The target is a DUF448 domain-containing protein from Corynebacterium: MRTCIATRQVLPEKVLLRCVASHRPDGTVVILPDPRRRSPGRGAWISPTVDAWETAVSRRAFSRALRVPADADPGPVRDYIGHIGRDHPRQAERTEH

The starting binder is a nanobody, numbered sequentially along its chain: EVQLVESGGGLVQPGGSLRLSCAASGRTDSTYLMGWFRQAPGKGRELVASIFNFGDITYYPDSVEGRFTISRDNAKRMVYLQMNSLRAEDTAVYYCAAKAYGRYRSGYDYWGQGTQVTVSS

Co-folded model of the target and the binder:
């Protein structure tokens, strides 16, 4: 069970998307989806919907949960969420990964 | 700065296949998403495939699902689009595009010049 950073709902991990921070060489911070849950370090968990993503961005929930600057780029997570809504290998096999 | 060059377009019969290539150069480490778009005359630009640099995560709209496959070779800095079971409605200029890291930006940041695909009897 994990808390969604956007909705504050406690949900099973299998229905949430794990996200991690990545520090780029130029000093910027990006927030990446980690759907296979293999990335080391602190994770943030979010319901995989555009509404949850927008809520998390407006409330600075990514930066708070991952302890990164408020200007960290959450764009990769939004792009990933858009992909799983249209072409979704995890819908076919949700328990294997 | 990233430069993208498409190749592999041409004339093909309905039901045929074609493989498009996209060669990337420059600061390719600054991008996380590659995509193929197409634009038929008088139509808007339509995403037909995309692939993330992290994992093997791909996307296809229903119009090409099961017929088109995007893939990449990071060592060669290449992205490919395999197009099978081609139809007349697939006729378009196909563009390779890349999206860079950046806060709150929308759309793709870098575009190739396009390669023509014509499906005709």
């Amino acid at each position: 069970m994990r808390t969604c950073i956007a909705t504050r709902q406690v949900l099973p991990e299998k229905v949430l998307l794990r996200c991690v921070a990545s520090h780029r060489p130029d000093g910027t911070v990006v927030i990446l989806p980690d759907p296979r849950r293999r990335s080391p370090g602190r994770g943030a968990w979010i319901s995989p919907t555009v509404d949850a993503w927008e809520t998390a961005v407006s409330r600075r929930a990514f930066s708070r949960a991952l302890r990164v600057p408020a200007d960290a780029d959450p764009g990769p997570v939004r792009d990933y969420i858009g992909h799983i809504g249209r072409d979704h290998p995890r819908q076919a096999e949700r328990t294997e990964h | 700065e990233v430069q993208l060059v498409e190749s592999g377009g041409g004339l093909v019969q309905p039901g045929g296949s074609l493989r498009l290539s996209c060669a990337a150069s420059g600061r390719t480490d600054s991008t996380y998403l590659m995509g193929w778009f197409r634009q038929a005359p008088g139509k808007g630009r339509e995403l037909v495939a995309s692939i993330f640099n992290f994992g093997d995560i791909t996307y296809y709209p229903d119009s090409v699902e099961g017929r088109f496959t995007i893939s990449r070779d990071n060592a060669k800095r290449m992205v490919y689009l395999q197009m099978n079971s081609l139809r007349a409605e697939d006729t378009a200029v196909y563009y390779c595009a890349a999206k860079a890291y950046g806060r709150y930006r929308s759309g793709y940041d870098y575009w190739g010049q396009g390669t023509q695909v014509t499906v005709s009897s």

All structures and outcomes here are predicted by a model, and none has been measured.

The first step is S30G/F52S. Binder S30, in CDR1, only grazes target R24, while F52, in CDR2, lies against target D79, Y80 and H83. Is there a predicted binding penalty? Yes, a large one, and the model cannot place the variant with confidence. Losing the broad phenyl ring is the likelier cause, since serine covers far less surface, but the two changes are not tested apart.

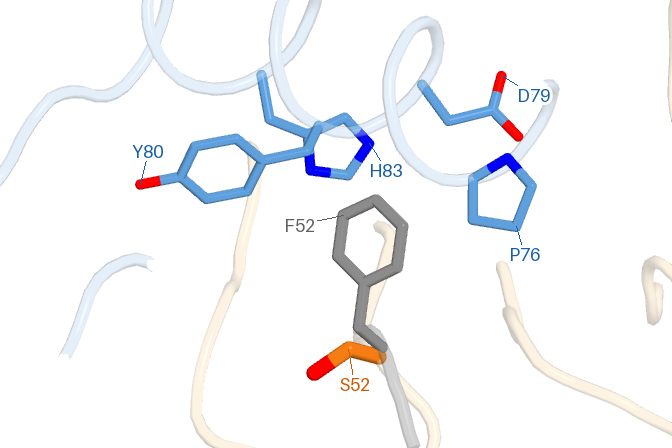
F52S, laid onto the earlier design's pose near target D79, Y80 and H83, with the old side chain gray, the new one orange and target residues blue. These views use one predicted model apiece and draw its polar contacts as dashes; the text goes by what most predictions agree on, which may be fewer bonds.

Binder Y101, in CDR3, rests on target R24, V30 and P76. Is Y101E predicted to bind more tightly than the best design so far, still the starting one? No, it is predicted to bind far more weakly, and no reliable pose emerges. Glutamate might seem a good partner for arginine, but its charge probably suits the nonpolar valine and proline poorly.

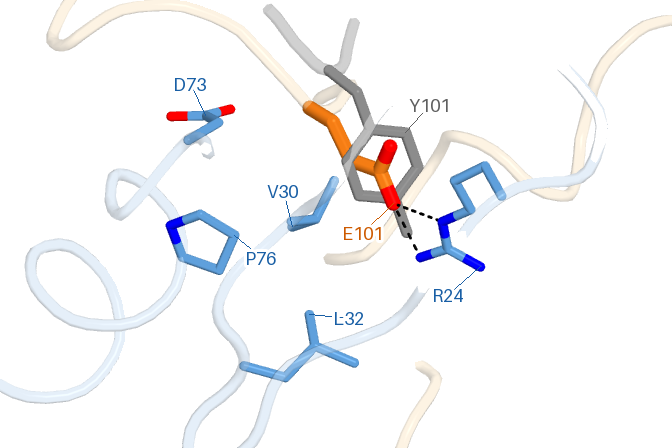
Y101E, with target R24, V30 and P76.

In CDR1, binder L33 leans on target D79. Should you expect L33S to boost binding? No, expect a decline. Serine makes no lasting contact with the target, probably because it is too short to fill the space leucine occupies.

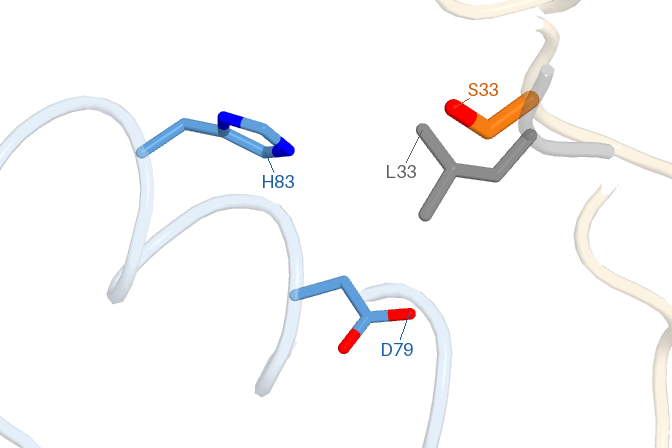
L33S, with target D79 and H83.

Next door, binder Y32 sits against target P76 and D79 and forms a hydrogen bond with D79. Would you anticipate a lower predicted affinity from Y32L? Yes, much weaker binding is predicted, and the pose becomes uncertain. Leucine has neither a flat ring to lay on proline nor a polar group to offer aspartate, and both may matter.

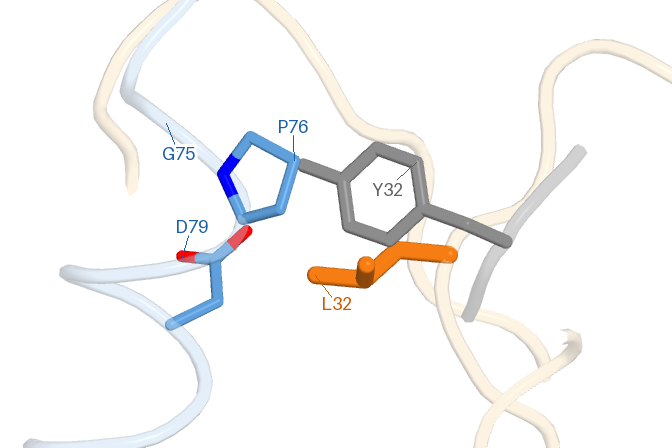
Y32L, with target P76 and D79.

Y32M/K99Y replaces that same tyrosine along with binder K99, a CDR3 residue that lies against target D79 and forms a salt bridge with it. Does the model predict a penalty? Yes, a heavy one, with no trustworthy pose. The likely trouble is that D79 loses its hydrogen bond partner and its countercharge at once, though the share of each is unknown.

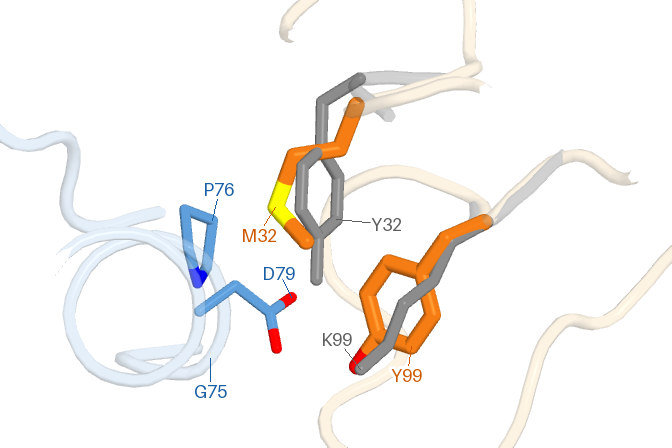
Y32M/K99Y, laid onto the earlier design's pose near target P76 and D79.

Y32L/T58V again removes the binder tyrosine from target P76 and D79, and also changes T58, a CDR2 residue with no regular target contact. Is this variant predicted to bind more tightly? No, binding is expected to be far weaker, and again no pose is convincing. Y32L does as much alone, so all we learn of T58V is that it offers no rescue.

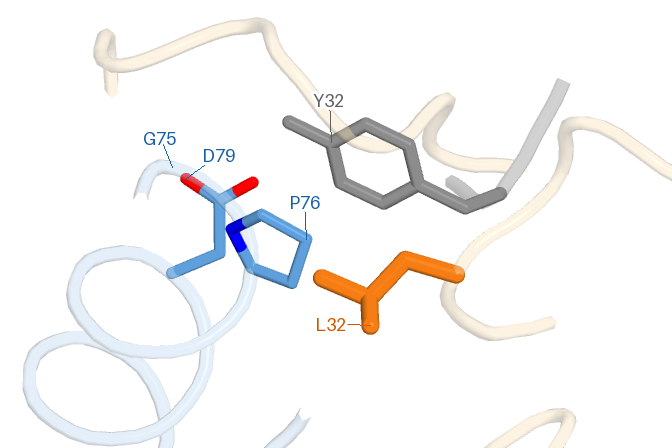
Y32L, with target G75, P76 and D79.

Binder S106, in CDR3, makes no consistent contact with the target. Should you expect a boost from S106D? Yes, a boost is predicted, and this variant becomes the best design so far. D106 only brushes target R78, but binder Y104 now settles against target G75 and R78. A negative charge near the arginine may help draw the loop into place.

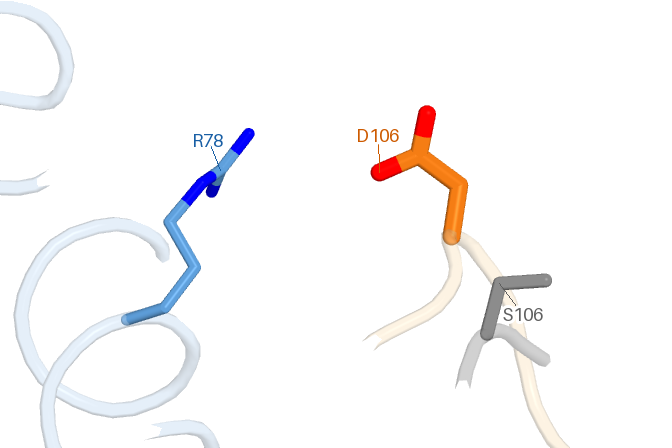
S106D, with target R78.

Y32P puts proline in place of the binder ring that meets target P76 and bonds to D79. Would one anticipate poorer predicted binding than with the S106D design? Yes, far poorer, and the model finds no dependable pose. Proline cannot donate a hydrogen bond, and its restricted backbone may also distort CDR1.

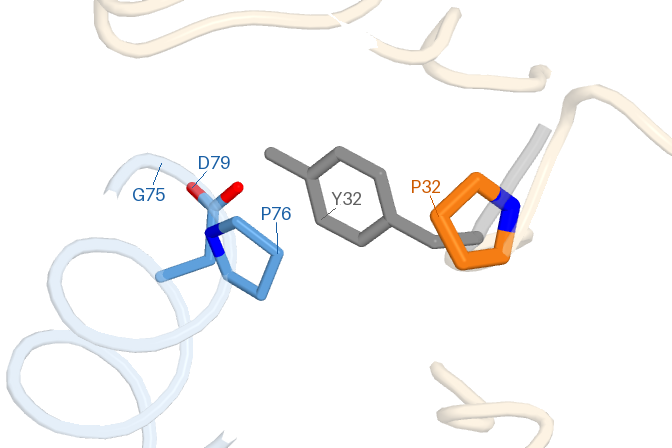
Y32P, laid onto the earlier design's pose near target P76 and D79.

F54Y/Y101F adds a hydroxyl to one binder ring and takes one from another. F54, in CDR2, covers target L32, P33 and P76, while Y101 covers target R24, V30 and P76. Is there any predicted cost? Yes, a steep one. F101 keeps its neighbors and adds target L32, but Y54 holds on to L32 alone, and binder F52 loses target H83. A hydroxyl may fit badly in the nonpolar patch around position 54, although Y101F cannot be cleared of blame.

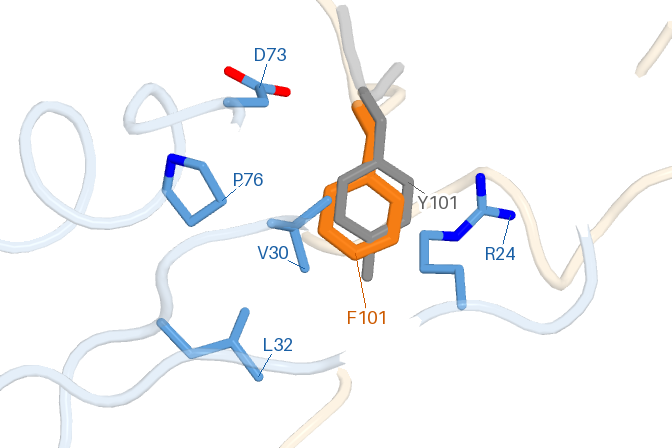
Y101F, with target R24, V30, L32 and P76.

The next step, Y104W/G107R, falls within CDR3. Binder Y104 lies along target W53, G75 and R78, and G107 has no stable contact. Is the variant predicted to bind more tightly? Yes, and both changes are carried forward. W104 gives up W53, keeps G75 and R78, and now both presses on D79 and forms a hydrogen bond with it. R107 still has no steady partner, so the larger indole ring is the plausible source of the gain, though it is not tested alone.

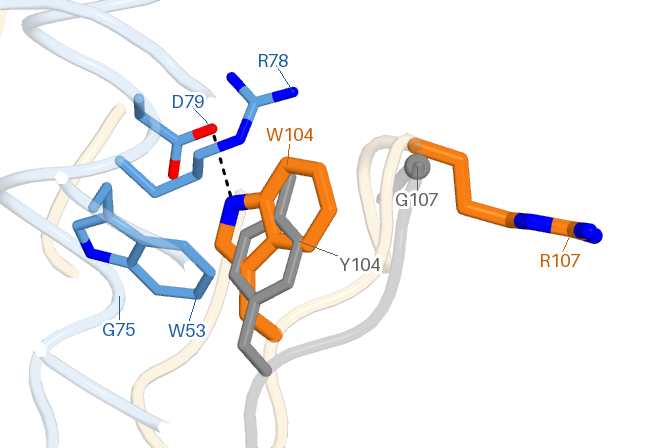
Y104W/G107R, with target W53, G75, R78 and D79.

F54W/Y108I enlarges the binder ring on target L32, P33 and P76 and replaces a tyrosine that just reaches target H83. Should you expect stronger binding? No, expect a drop. W54 touches the same residues, I108 loses touch with the target, and the pose shifts, with binder W104 no longer resting on D79. Extra bulk at 54 may nudge the binder aside, but the loss of Y108 could also contribute.

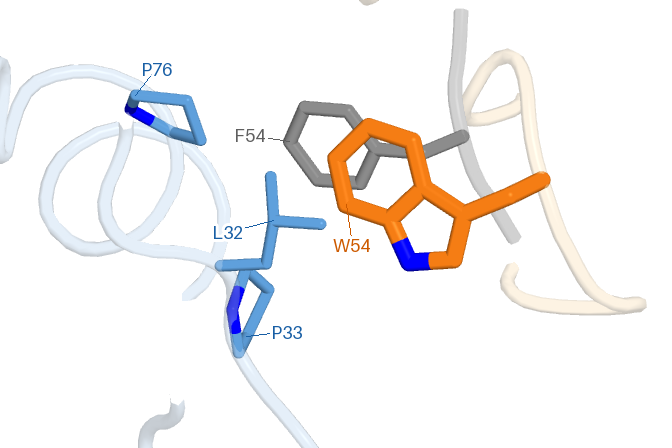
F54W, with target L32, P33 and P76.

Y32M/F52W alters two binder rings beside target D79: Y32, which also meets P76, and F52, which also meets Y80 and H83. Would you anticipate a fall in predicted affinity? Yes, a severe loss is predicted, and the binder cannot be confidently placed. Methionine lacks tyrosine's ring and hydroxyl, which may be explanation enough, so this says little about tryptophan at 52.

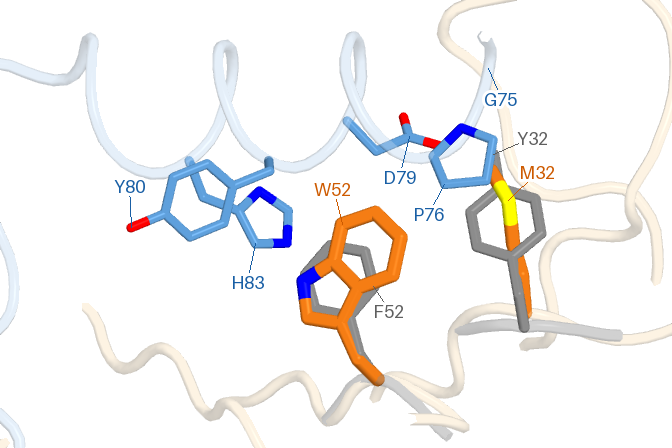
Y32M/F52W, laid onto the earlier design's pose near target P76, D79, Y80 and H83.

S50T/Y59F makes small changes in CDR2, where binder S50 forms a hydrogen bond with target H83 and Y59 lies against target H83 and R86. Any predicted penalty? None; it is a bonus, and this is now the best design so far. The pose shifts, T50 keeps the hydrogen bond while also nestling against H83, and F59 meets target Y80, H83 and I84. Adding a methyl and dropping a hydroxyl probably suits this largely nonpolar helix face, though the credit belongs to the pair.

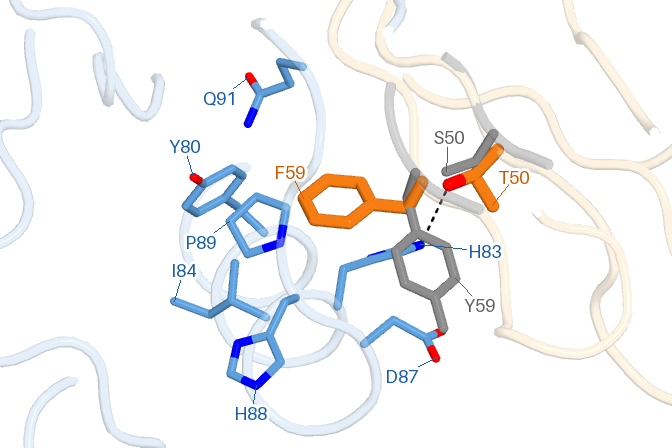
S50T/Y59F, with target Y80, H83 and I84.

Y32H offers a different polar ring in place of the binder tyrosine that contacts target P76 and bonds to D79. Is binding predicted to tighten? No, it is predicted to weaken. H32 keeps those contacts, hydrogen bond included, and in a shifted pose binder D56 and T58 gain hydrogen bonds to the backbone of target A92 and R90, respectively. The contacts do not explain the decline, but a polar ring seems to be better tolerated here than leucine or proline.

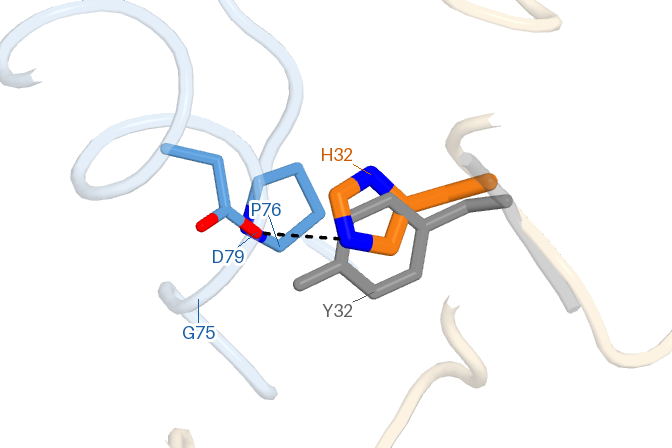
Y32H, with target P76 and D79.

Y101M/G102K replaces the binder ring on target R24, V30 and P76, plus the glycine whose backbone forms a hydrogen bond with target D73. Should you expect a boost? No, expect a sharp decline. The pose moves, M101 loses P76, and K102 hardly reaches D73 despite their opposite charges. The loop may need both the ring's breadth and glycine's flexibility to lie close.

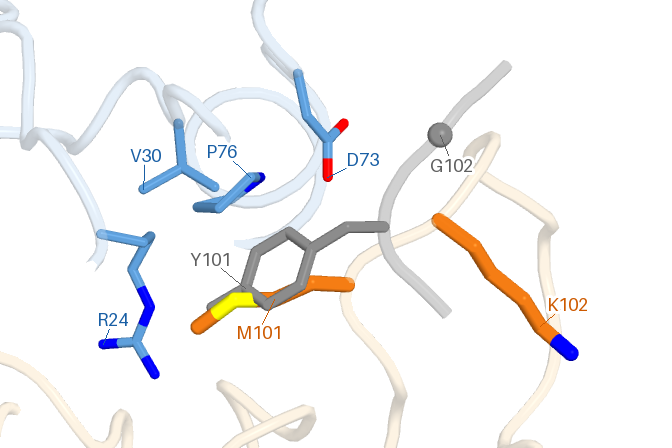
Y101M/G102K, with target R24, V30, D73 and P76.

Binder S30 makes only glancing contact with target R24. Would you anticipate that S30D lowers the predicted affinity? No, comparable binding is predicted, and the change is not kept. D30 forms a salt bridge with R24 as the pose shifts. At the edge of an interface, such a pair may only repay the cost of shedding water.

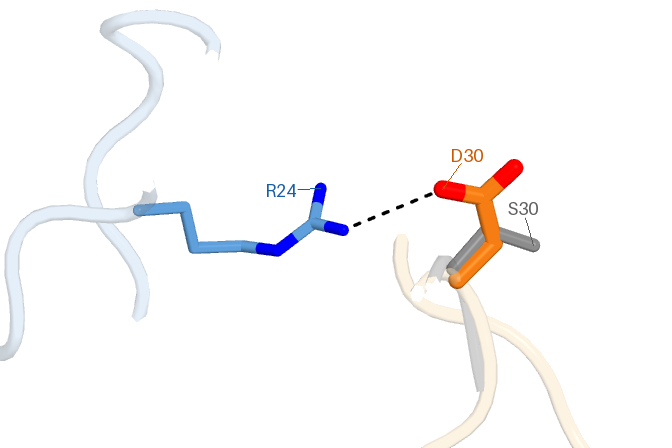
S30D, with target R24.

F59Y/W104Y restores two binder tyrosines. F59 currently meets target Y80, H83 and I84, while W104 meets target G75, R78 and D79 and bonds to the last. Is a penalty predicted? Yes. In a shifted pose, Y59 keeps H83 but trades Y80 and I84 for contact and a hydrogen bond with target H88, and Y104 swaps D79 for target W53. The new bond apparently cannot make up for what is lost at the two sites.

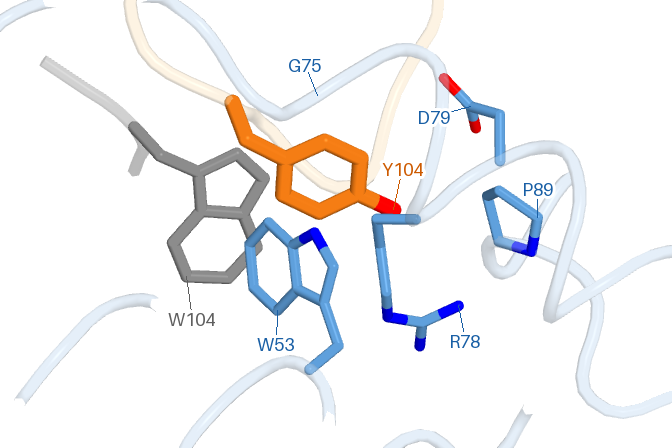
W104Y, with target W53, G75, R78 and D79.

Y32F/Y101G strips the hydroxyl from binder Y32, which touches target P76 and bonds to D79, and the whole side chain from Y101, on target R24, V30 and P76. Does the model predict tighter binding? No, it is predicted to be much weaker. The pose shifts, G101 only skims target D73, and F32 leaves D79 for target R24, V30, L32 and P76. The ring seems to slide into the vacancy, so that one aromatic residue does part of the work of two.

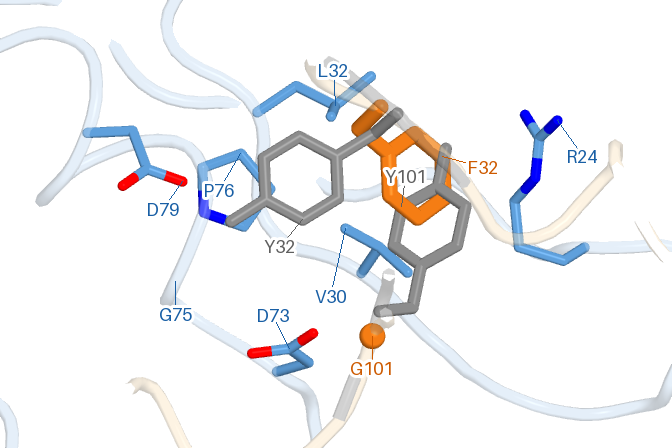
Y32F/Y101G, with target R24, V30, L32, P76 and D79.

T50H/W104Y changes binder T50, which touches and bonds to target H83, and W104, which lies on target G75, R78 and D79 and bonds to D79. Should you expect an improvement? No, expect a large decline. The pose shifts, and both new residues keep their hydrogen bonds, but H50 no longer fits snugly against H83, and Y104 rests on target W53 rather than D79. Close fit may count for more than these bonds alone, though neither change is isolated.

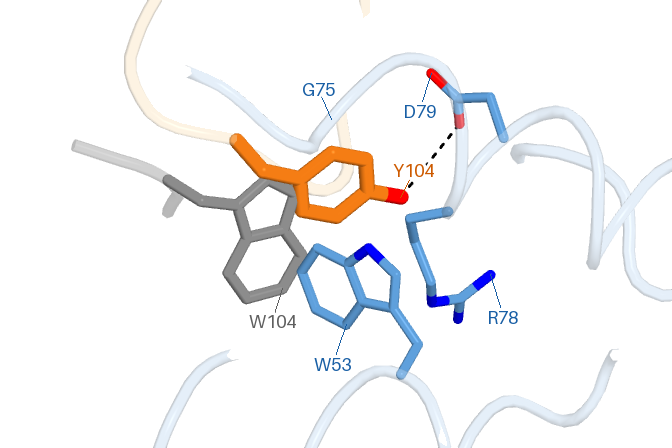
W104Y, with target W53, G75, R78 and D79.

The best design overall carries S50T/Y59F/Y104W/S106D/G107R. It has a confidently modelled interface and is predicted to bind far better than the starting nanobody: EVQLVESGGGLVQPGGSLRLSCAASGRTDSTYLMGWFRQAPGKGRELVATIFNFGDITFYPDSVEGRFTISRDNAKRMVYLQMNSLRAEDTAVYYCAAKAYGRWRDRYDYWGQGTQVTVSS

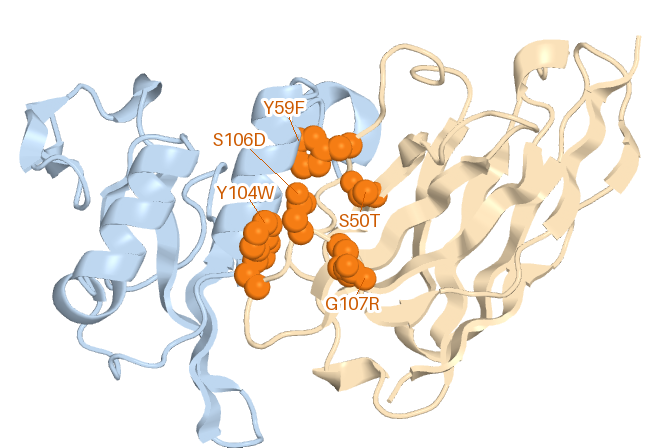
The final complex, with the target pale blue, the binder pale orange and the side chains that differ from the start as orange spheres.

The predictions favor a binder that surrounds target D79 with tyrosine at 32, leucine at 33, lysine at 99 and tryptophan at 104, combining close packing with hydrogen bonds and a countercharge. Along the same helix, target Y80, H83 and I84 suit phenylalanines at binder 52 and 59 and a small threonine at 50, while binder I57 covers target P35 and Y80. The patch around target P76, including R24, V30, L32 and P33, is best served by binder F54 and Y101. The backbones of binder D29 and G102 bond to target R24 and D73, respectively, and aspartate at binder 106 is favored near target R78.

The predictions argue against replacing binder Y32, shrinking L33 or putting an acid at 101. More tentatively, since these changes come in pairs, they discourage losing the ring at 52, the lysine at 99 or the glycine at 102, and adding bulk at 50 or 54. Across these steps they favor well-fitted rings with polar groups aimed at D79, and give little reward for an extra salt bridge or hydrogen bond at the rim.